Nanobody design against a Bacteroidota HMA domain-containing protein

Target, an HMA domain-containing protein from Bacteroidota: MELLLFRTDIKSKKKVKSLKPTFNNHSEIIKWSIDLEDIDNVLRIEATKKLSEEDVIKLVQLKGFYIKILPD

Starting nanobody, numbered sequentially rather than by an antibody scheme: DVQLQESGGGLVQAGGSLRLSCAASGSLSSDAILGWWRQAPGKEREFVARITRTGNLYLADSVKGRFTISIDSAENTLALQMNRLKPEDTAVYYCFAQDDDEYWGQGTQVTVSS

Here is the predicted structure of the unmutated complex.
């Protein structure tokens, strides 16, 4: 199981809800959350080893959001 | 508001079986992720199993082949069948749901004696 962290521009509950079908129906995503109160709006994904950071970036960008890998 | 309640925990000898159940009060959407996590004393909460209503399931390597996760659609309950239990499976087991928000049960103790 892998932990993936991203900086985003996902700033509202409505935007979070728009991602829910994509994330909740994804076979490799175990758990996710977005910290709306964080200045970076951090997206936290716990996933199988098969899901890469690049895969997540593509999914989120397809919805029209900004996303970038958070450095360790 | 969704509340989750686990049941079925208890004391069992190694090699034995238990079945955990989780009932939800309130409404979860049809695309919610459902699952089980556990926490042993002095350790972080660890993933056990997850399932969606479309039948997409995944189990942690440590329980694969021994545990089965399922949804009883008639009862609208999440179940975890635990077979060939080991002392290392001793933990508090938490029901988990991810919808718009994440929801956690209060946990049920499973103790496996050698």
């Amino acid at each position: 199981m892998e932990l993936l962290l991203f900086r985003t521009d996902i700033k509202s509950k409505k935007k979070v809800k728009s991602l829910k079908p994509t994330f909740n129906n994804h076979s490799e995503i175990i758990k996710w959350s977005i910290d709306l109160e964080d200045i970076d709006n951090v997206l936290r994904i716990e996933a199988t080893k098969k899901l890469s950071e690049e895969d997540v970036i593509k999914l989120v960008q397809l919805k029209g959001f900004y996303i970038k890998i958070l450095p360790d | 508001d969704v509340q989750l309640q686990e049941s079925g925990g208890g004391l069992v000898q190694a090699g034995g079986s238990l079945r955990l159940s989780c009932a939800a009060s309130g409404s979860l959407s049809s695309d919610a992720i459902l699952g089980w996590w556990r926490q042993a004393p002095g350790k972080e909460r660890e993933f056990v199993a997850r399932i969606t209503r479309t039948g997409n399931l995944y189990l942690a390597d440590s329980v694969k082949g021994r545990f089965t996760i399922s949804i009883d659609s008639a009862e609208n309950t999440l179940a975890l069948q635990m077979n060939r239990l080991k002392p290392e499976d001793t933990a508090v087991y938490y029901c988990f749901a991810q919808d718009d928000d994440e929801y956690w049960g209060q946990g049920t103790q499973v103790t496996v004696s050698s």

All structures are computed, and changes in binding reflect how a prediction model scores each variant's interface, not measurements.

Variant 1. Y58G, in CDR2, ranks worse than the starting design. The binder's Tyr58 lies against target Ile30 and Thr48, and with glycine the model cannot place the nanobody confidently. Glycine removes the whole side chain and loosens the backbone, and either change could contribute.

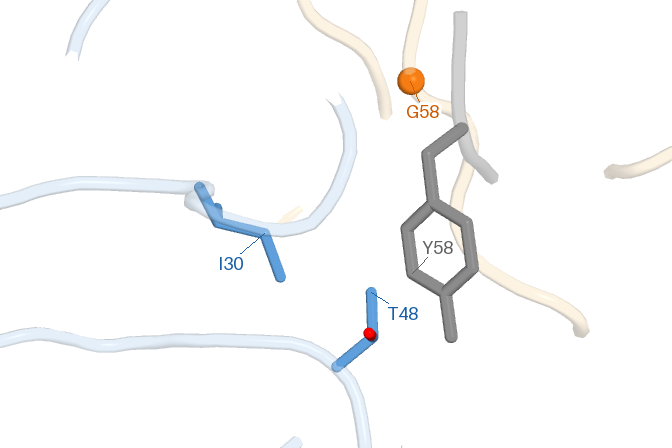
Y58G beside target Ile30 and Thr48, with the old side chain in gray, the new one in orange and target residues in blue. Each close-up shows one of several predicted models, with close polar atoms joined by dashes; a bond that most other predictions lack is treated as absent in the text.

Variant 2. F96L, in CDR3, is predicted to impair binding. The binder's Phe96 rests on Lys31 in a target strand, while the leucine version has no reliable pose. A flat aromatic ring may suit the long lysine side chain better than branched leucine does.

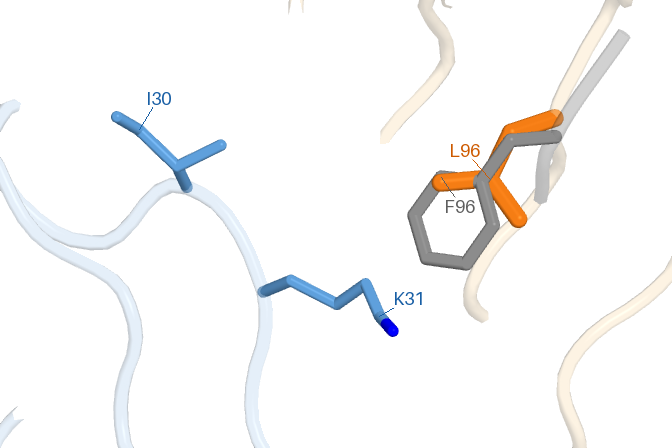
F96L with target Ile30 and Lys31.

Variant 3. D31Y, R50K and N56Y together are inferior by the score. In the starting binder, Asp31 of CDR1 forms a salt bridge with target Lys20 and a backbone hydrogen bond to Asn24. In CDR2, Arg50 hydrogen-bonds to the backbone of target His26 and Ile29, and Asn56 grazes Ser27. The edited binder's placement is uncertain. Losing the acid or arginine's forked hydrogen-bond donor could matter, but no single edit can be blamed.

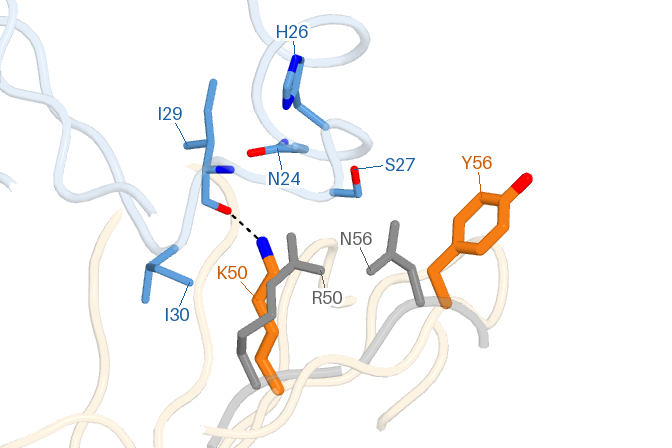
R50K and N56Y with target Asn24, His26, Ser27, Ile29 and Ile30.

Variant 4. S29Q, in CDR1, is predicted to be harmful. The binder's Ser29 hydrogen-bonds to Lys20 on a target helix, and no dependable complex emerges with glutamine. Glutamine can also accept a hydrogen bond, so its extra length may be the difficulty.

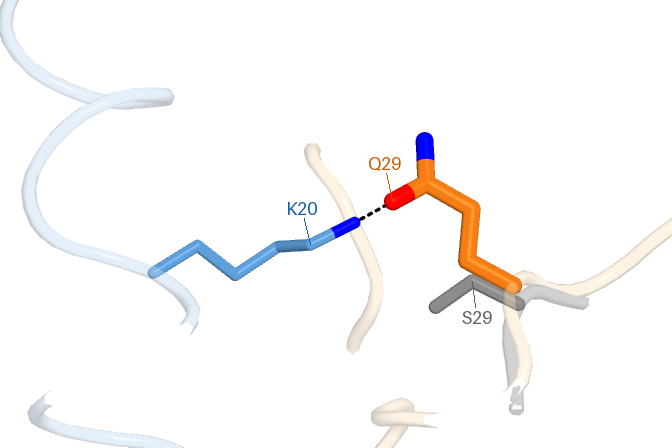
S29Q with target Lys20.

Variant 5. D99E, in CDR3, ranks far better and becomes the current lead. The binder's Asp99 forms a salt bridge with target Lys20. Glu99 keeps it, also lies along that lysine and makes a backbone hydrogen bond to target Asn24. The extra methylene probably allows a closer fit without giving up the charge. Elsewhere, binder Glu102 settles against target Lys31, and binder Arg50 loses its bond to the target's His26 backbone.

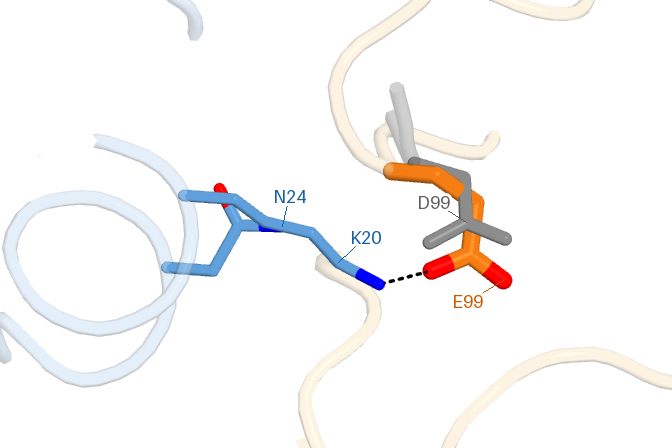
D99E with target Lys20 and Asn24.

Variant 6. E102Q, in CDR3, is predicted to improve binding greatly and is carried forward. The binder's Glu102 lies against target Lys31 and forms a salt bridge with it. Gln102 gives up that pairing and hydrogen-bonds to the backbone of target Trp32, while binder Ile33 gains contact with target Ile29 and Ile30. An amide can donate a hydrogen bond as well as accept one, which may suit this strand's backbone better than a carboxylate.

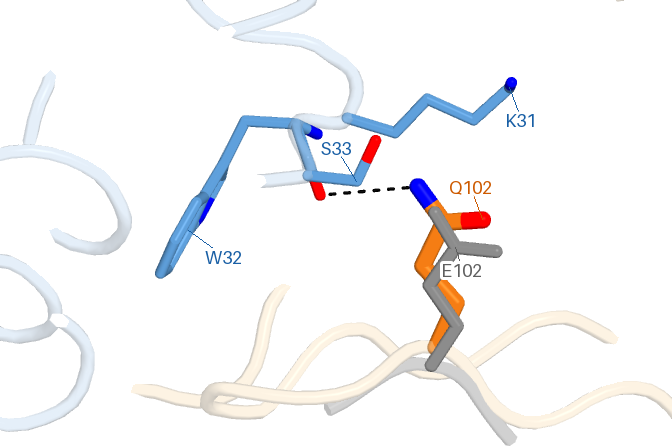
E102Q with target Lys31, Trp32 and Ser33.

Variant 7. I33A, R53S and Y58A together are superior by the score, and all three enter the current lead. In CDR1, Ile33 contacts target Asn24, Ile29 and Ile30, whereas alanine only brushes Asn24. In CDR2, Arg53 has no consistent partner, but serine hydrogen-bonds to target Asn25. Ala58 trades tyrosine's packing on target Ile30 and Thr48 for a faint touch on Ile30, so that ring is dispensable here.

Binder Thr52 now meets target Asn25. Binder Asp31 gives up its Lys20 salt bridge and Asn24 packing to lie against target Lys20 and Pro21, and binder Glu99 stops packing on Lys20. Smaller side chains may let the loops reseat on the helix, though this variant cannot apportion the credit.

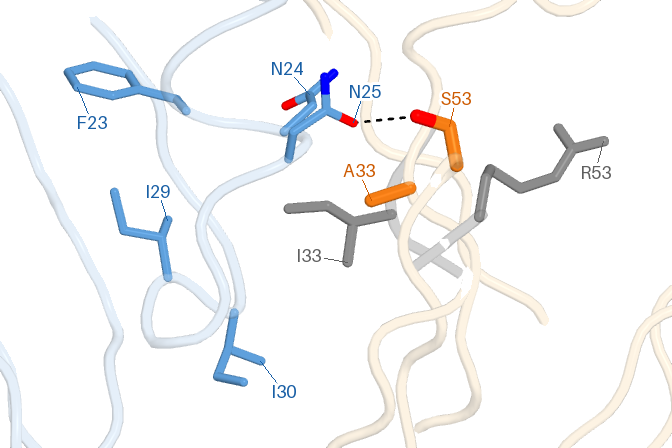
I33A and R53S with target Phe23, Asn24, Asn25, Ile29 and Ile30.

Variant 8. T54K, in CDR2, ranks level with the current lead and is not kept. Threonine and lysine both lie against target Asn25, although binder Asn56 loses contact with target Ser27. The position appears to have room for a longer, charged side chain without profiting from it.

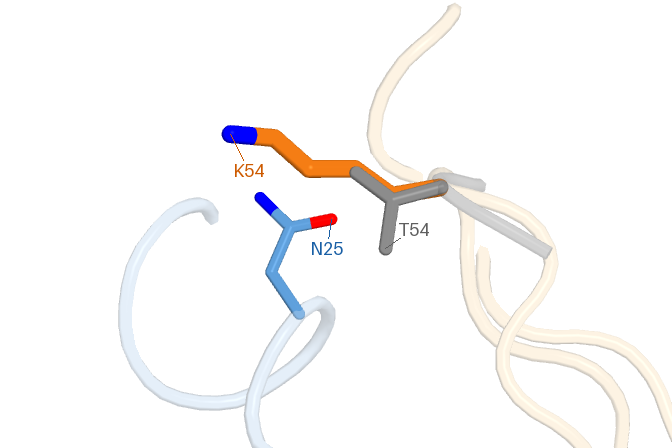
T54K with target Asn25.

Variant 9. D100A, in CDR3, is predicted to be harmless but no better, so aspartate stays. In the current lead, Asp100 forms a salt bridge with target Lys13 and rests on Lys17. Alanine only skims these and target Val16, Lys20 and Trp32. Binder Asp31 regains its salt bridge with Lys20, and binder Ser53 loses its bond to Asn25. Either the Lys13 pairing contributes little or the shifts offset one another.

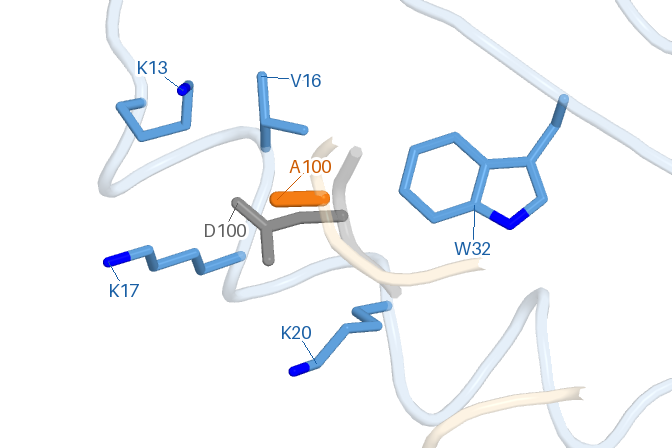
D100A with target Lys13, Val16, Lys17, Lys20 and Trp32.

Variant 10. N56L, in CDR2, leaves the score about the same and is set aside. Leucine sits against Ser27 in a target loop, just as asparagine does, which suggests this contact needs no polar group.

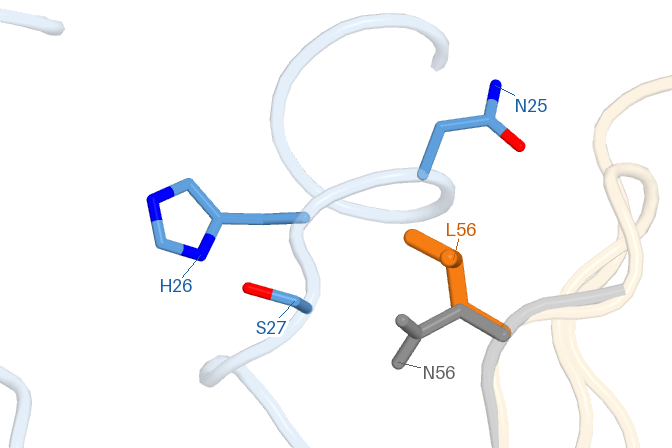
N56L with target Asn25, His26 and Ser27.

Variant 11. S53D, in CDR2, ranks worse than the current lead. Serine's hydrogen bond to target Asn25 gives way to a marginal contact. Binder Thr52 also leaves Asn25, and binder Asp31 leaves target Pro21 while recovering its salt bridge with Lys20. The larger, charged side chain may disturb how the loops sit on the helix.

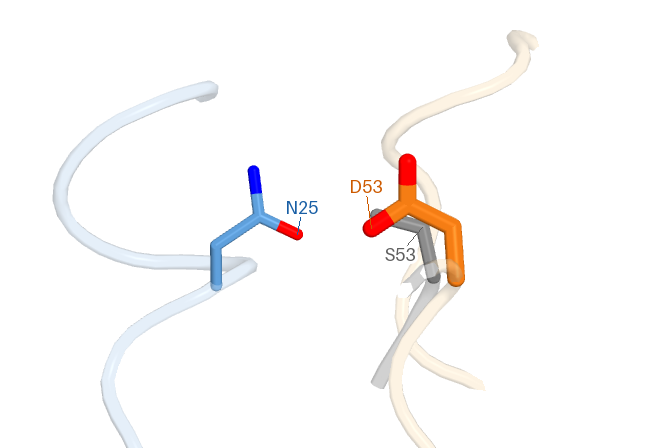
S53D with target Asn25.

Variant 12. S53A, at the same position, is predicted to be neutral, and serine is retained. Alanine hardly reaches target Asn25 and cannot make serine's hydrogen bond. That bond therefore seems optional, and aspartate's penalty more likely comes from its size or charge.

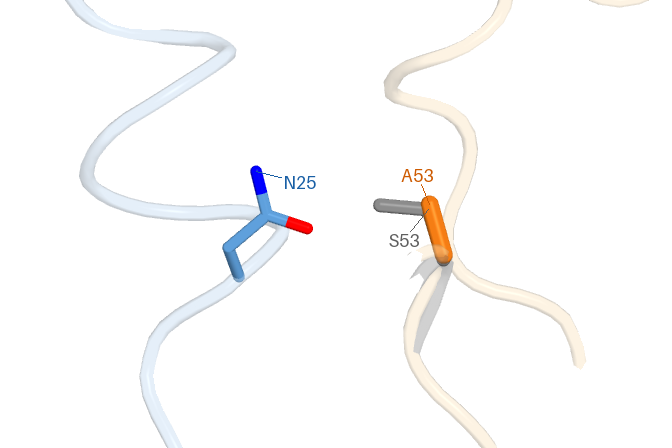
S53A with target Asn25.

Variant 13. N56W, F96Y and D100H together are far inferior by the score. In CDR2, Trp56 keeps asparagine's contact with target Ser27. In CDR3, Tyr96 only grazes target Ile30 and Lys31, where phenylalanine packs on Lys31, and His100 keeps the contact with target Lys17 but loses the Lys13 salt bridge. Since D100A loses that bridge harmlessly, poorer packing at 96 or added bulk is a likelier cause, but the edits are not separated.

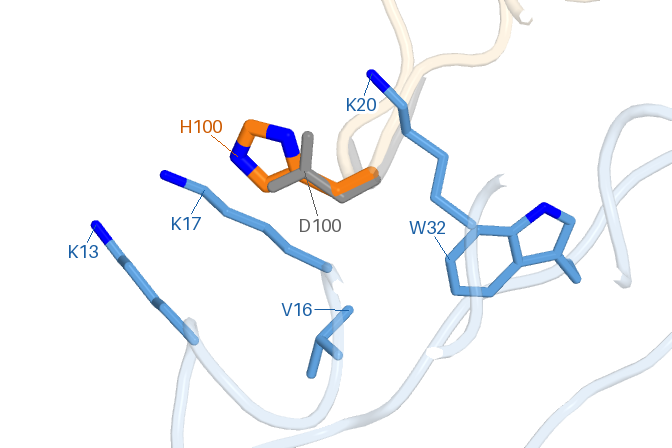
D100H with target Lys13, Val16, Lys17, Lys20 and Trp32.

Variant 14. T52Y, in CDR2, is predicted to impair binding severely. The binder's Thr52 fits against target Asn25, and with tyrosine the model finds no convincing arrangement. There is probably too little room for a ring beside the helix end.

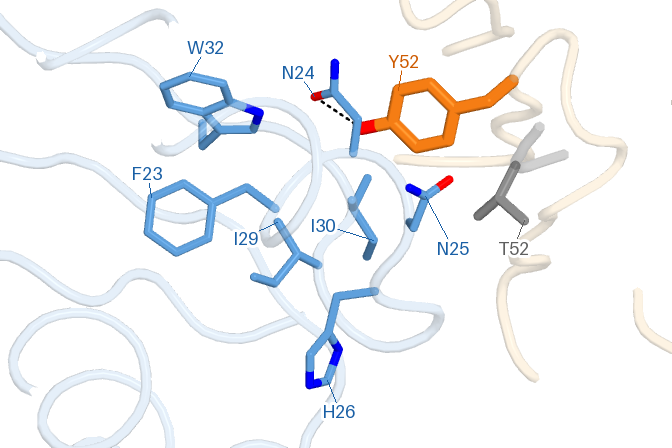
T52Y with target Phe23, Asn24, Asn25, His26, Ile29, Ile30 and Trp32.

Variant 15. F96D, in CDR3, ranks far worse. Phenylalanine's packing on target Lys31 disappears, and aspartate finds no lasting partner despite its opposite charge to lysine. Binder Gln102 loses its bond to the target's Trp32 backbone, and binder Asn56 leaves Ser27. Binder Arg50 shifts its backbone bond from target Ser27 to Asn24 and, along with binder Trp37, picks up contact with target Ile30. Taken with F96L, this suggests that the ring's shape matters more here than charge pairing.

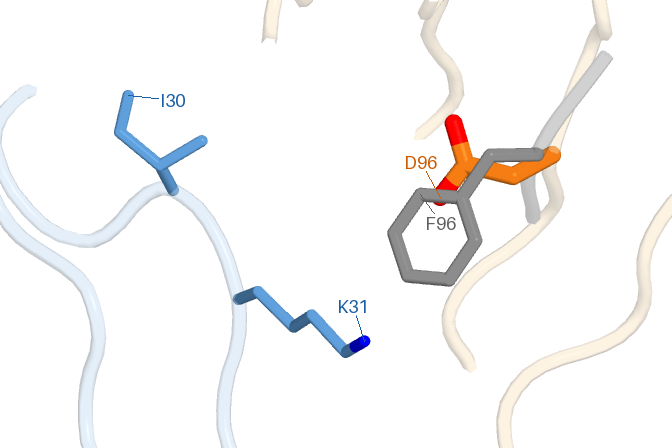
F96D with target Ile30 and Lys31.

Variant 16. A33I, which restores the starting CDR1 residue, is predicted to be harmful. Isoleucine presses on target Asn24, which alanine scarcely reaches. Binder Asp31 regains its Lys20 salt bridge, Glu99 packs on Lys20 again, and Arg50 meets target Ile30. However, the binder loses the contacts of Asp31 with Pro21, Thr52 with Asn25 and Gln102 with Lys31. This isolates alanine as helpful in the current lead, perhaps because isoleucine props the loops away from the helix end.

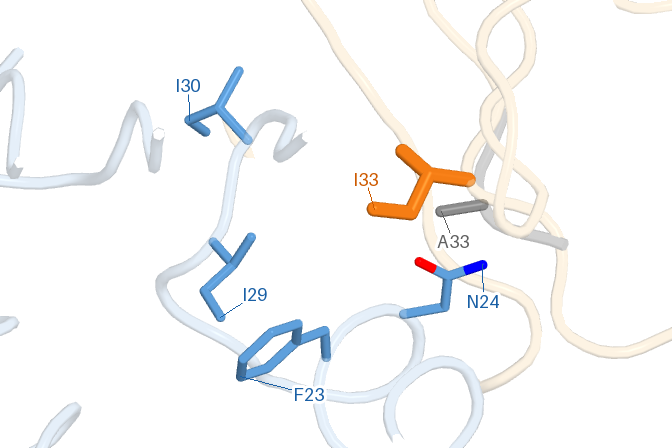
A33I with target Phe23, Asn24, Ile29 and Ile30.

The best design is variant 7, carrying I33A, R53S, Y58A, D99E and E102Q. It ranks far better than the start and has a confidently predicted interface.

Final nanobody: DVQLQESGGGLVQAGGSLRLSCAASGSLSSDAALGWWRQAPGKEREFVARITSTGNLALADSVKGRFTISIDSAENTLALQMNRLKPEDTAVYYCFAQEDDQYWGQGTQVTVSS

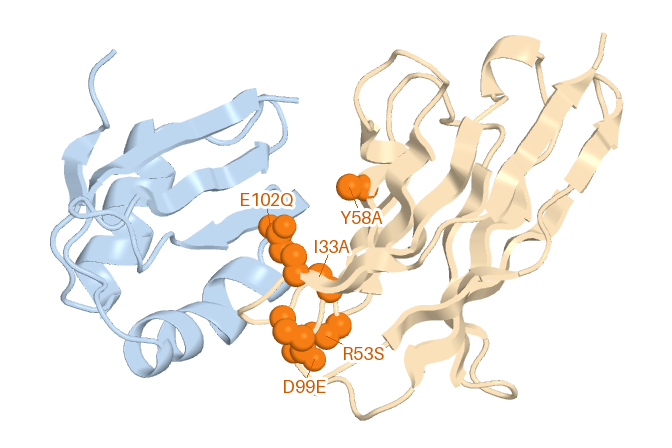
The final complex, with the target in pale blue, the binder in pale orange and side chains that differ from the start as orange spheres.

Against the target's lysine-rich helix, the predictions favor glutamate at binder position 99 to pair with Lys20, and serine over glutamine at 29. Binder Asp31 lies against target Lys20 and Pro21 and makes a backbone bond to Asn24. Binder Asp100 and Asp101 pair with target Lys13, although alanine does as well at 100.

Along the target strand, the predictions favor packing and backbone hydrogen bonds over added negative charge. Target Lys31 is covered by binder Phe96 and Gln102 and by framework Trp37 and Trp104, while framework Phe47 rests on target Met1 and Ile30. Binder Gln98 and Gln102 bond to the target's Trp32 backbone. Position 96 prefers phenylalanine to leucine or aspartate, and 102 prefers glutamine to glutamate.

Around target Asn24 and Asn25, compact binder residues are favored: alanine at 33, threonine at 52, and serine or alanine at 53. Binder Arg50 holds the adjoining loop through the backbone of target Ser27 and Ile29, though it is not tested alone. Position 54 tolerates lysine, 56 tolerates leucine, and 58 accepts alanine alongside the edits at 33 and 53. The predictions argue against isoleucine at 33, tyrosine at 52, aspartate at 53 and, in the starting design, glycine at 58.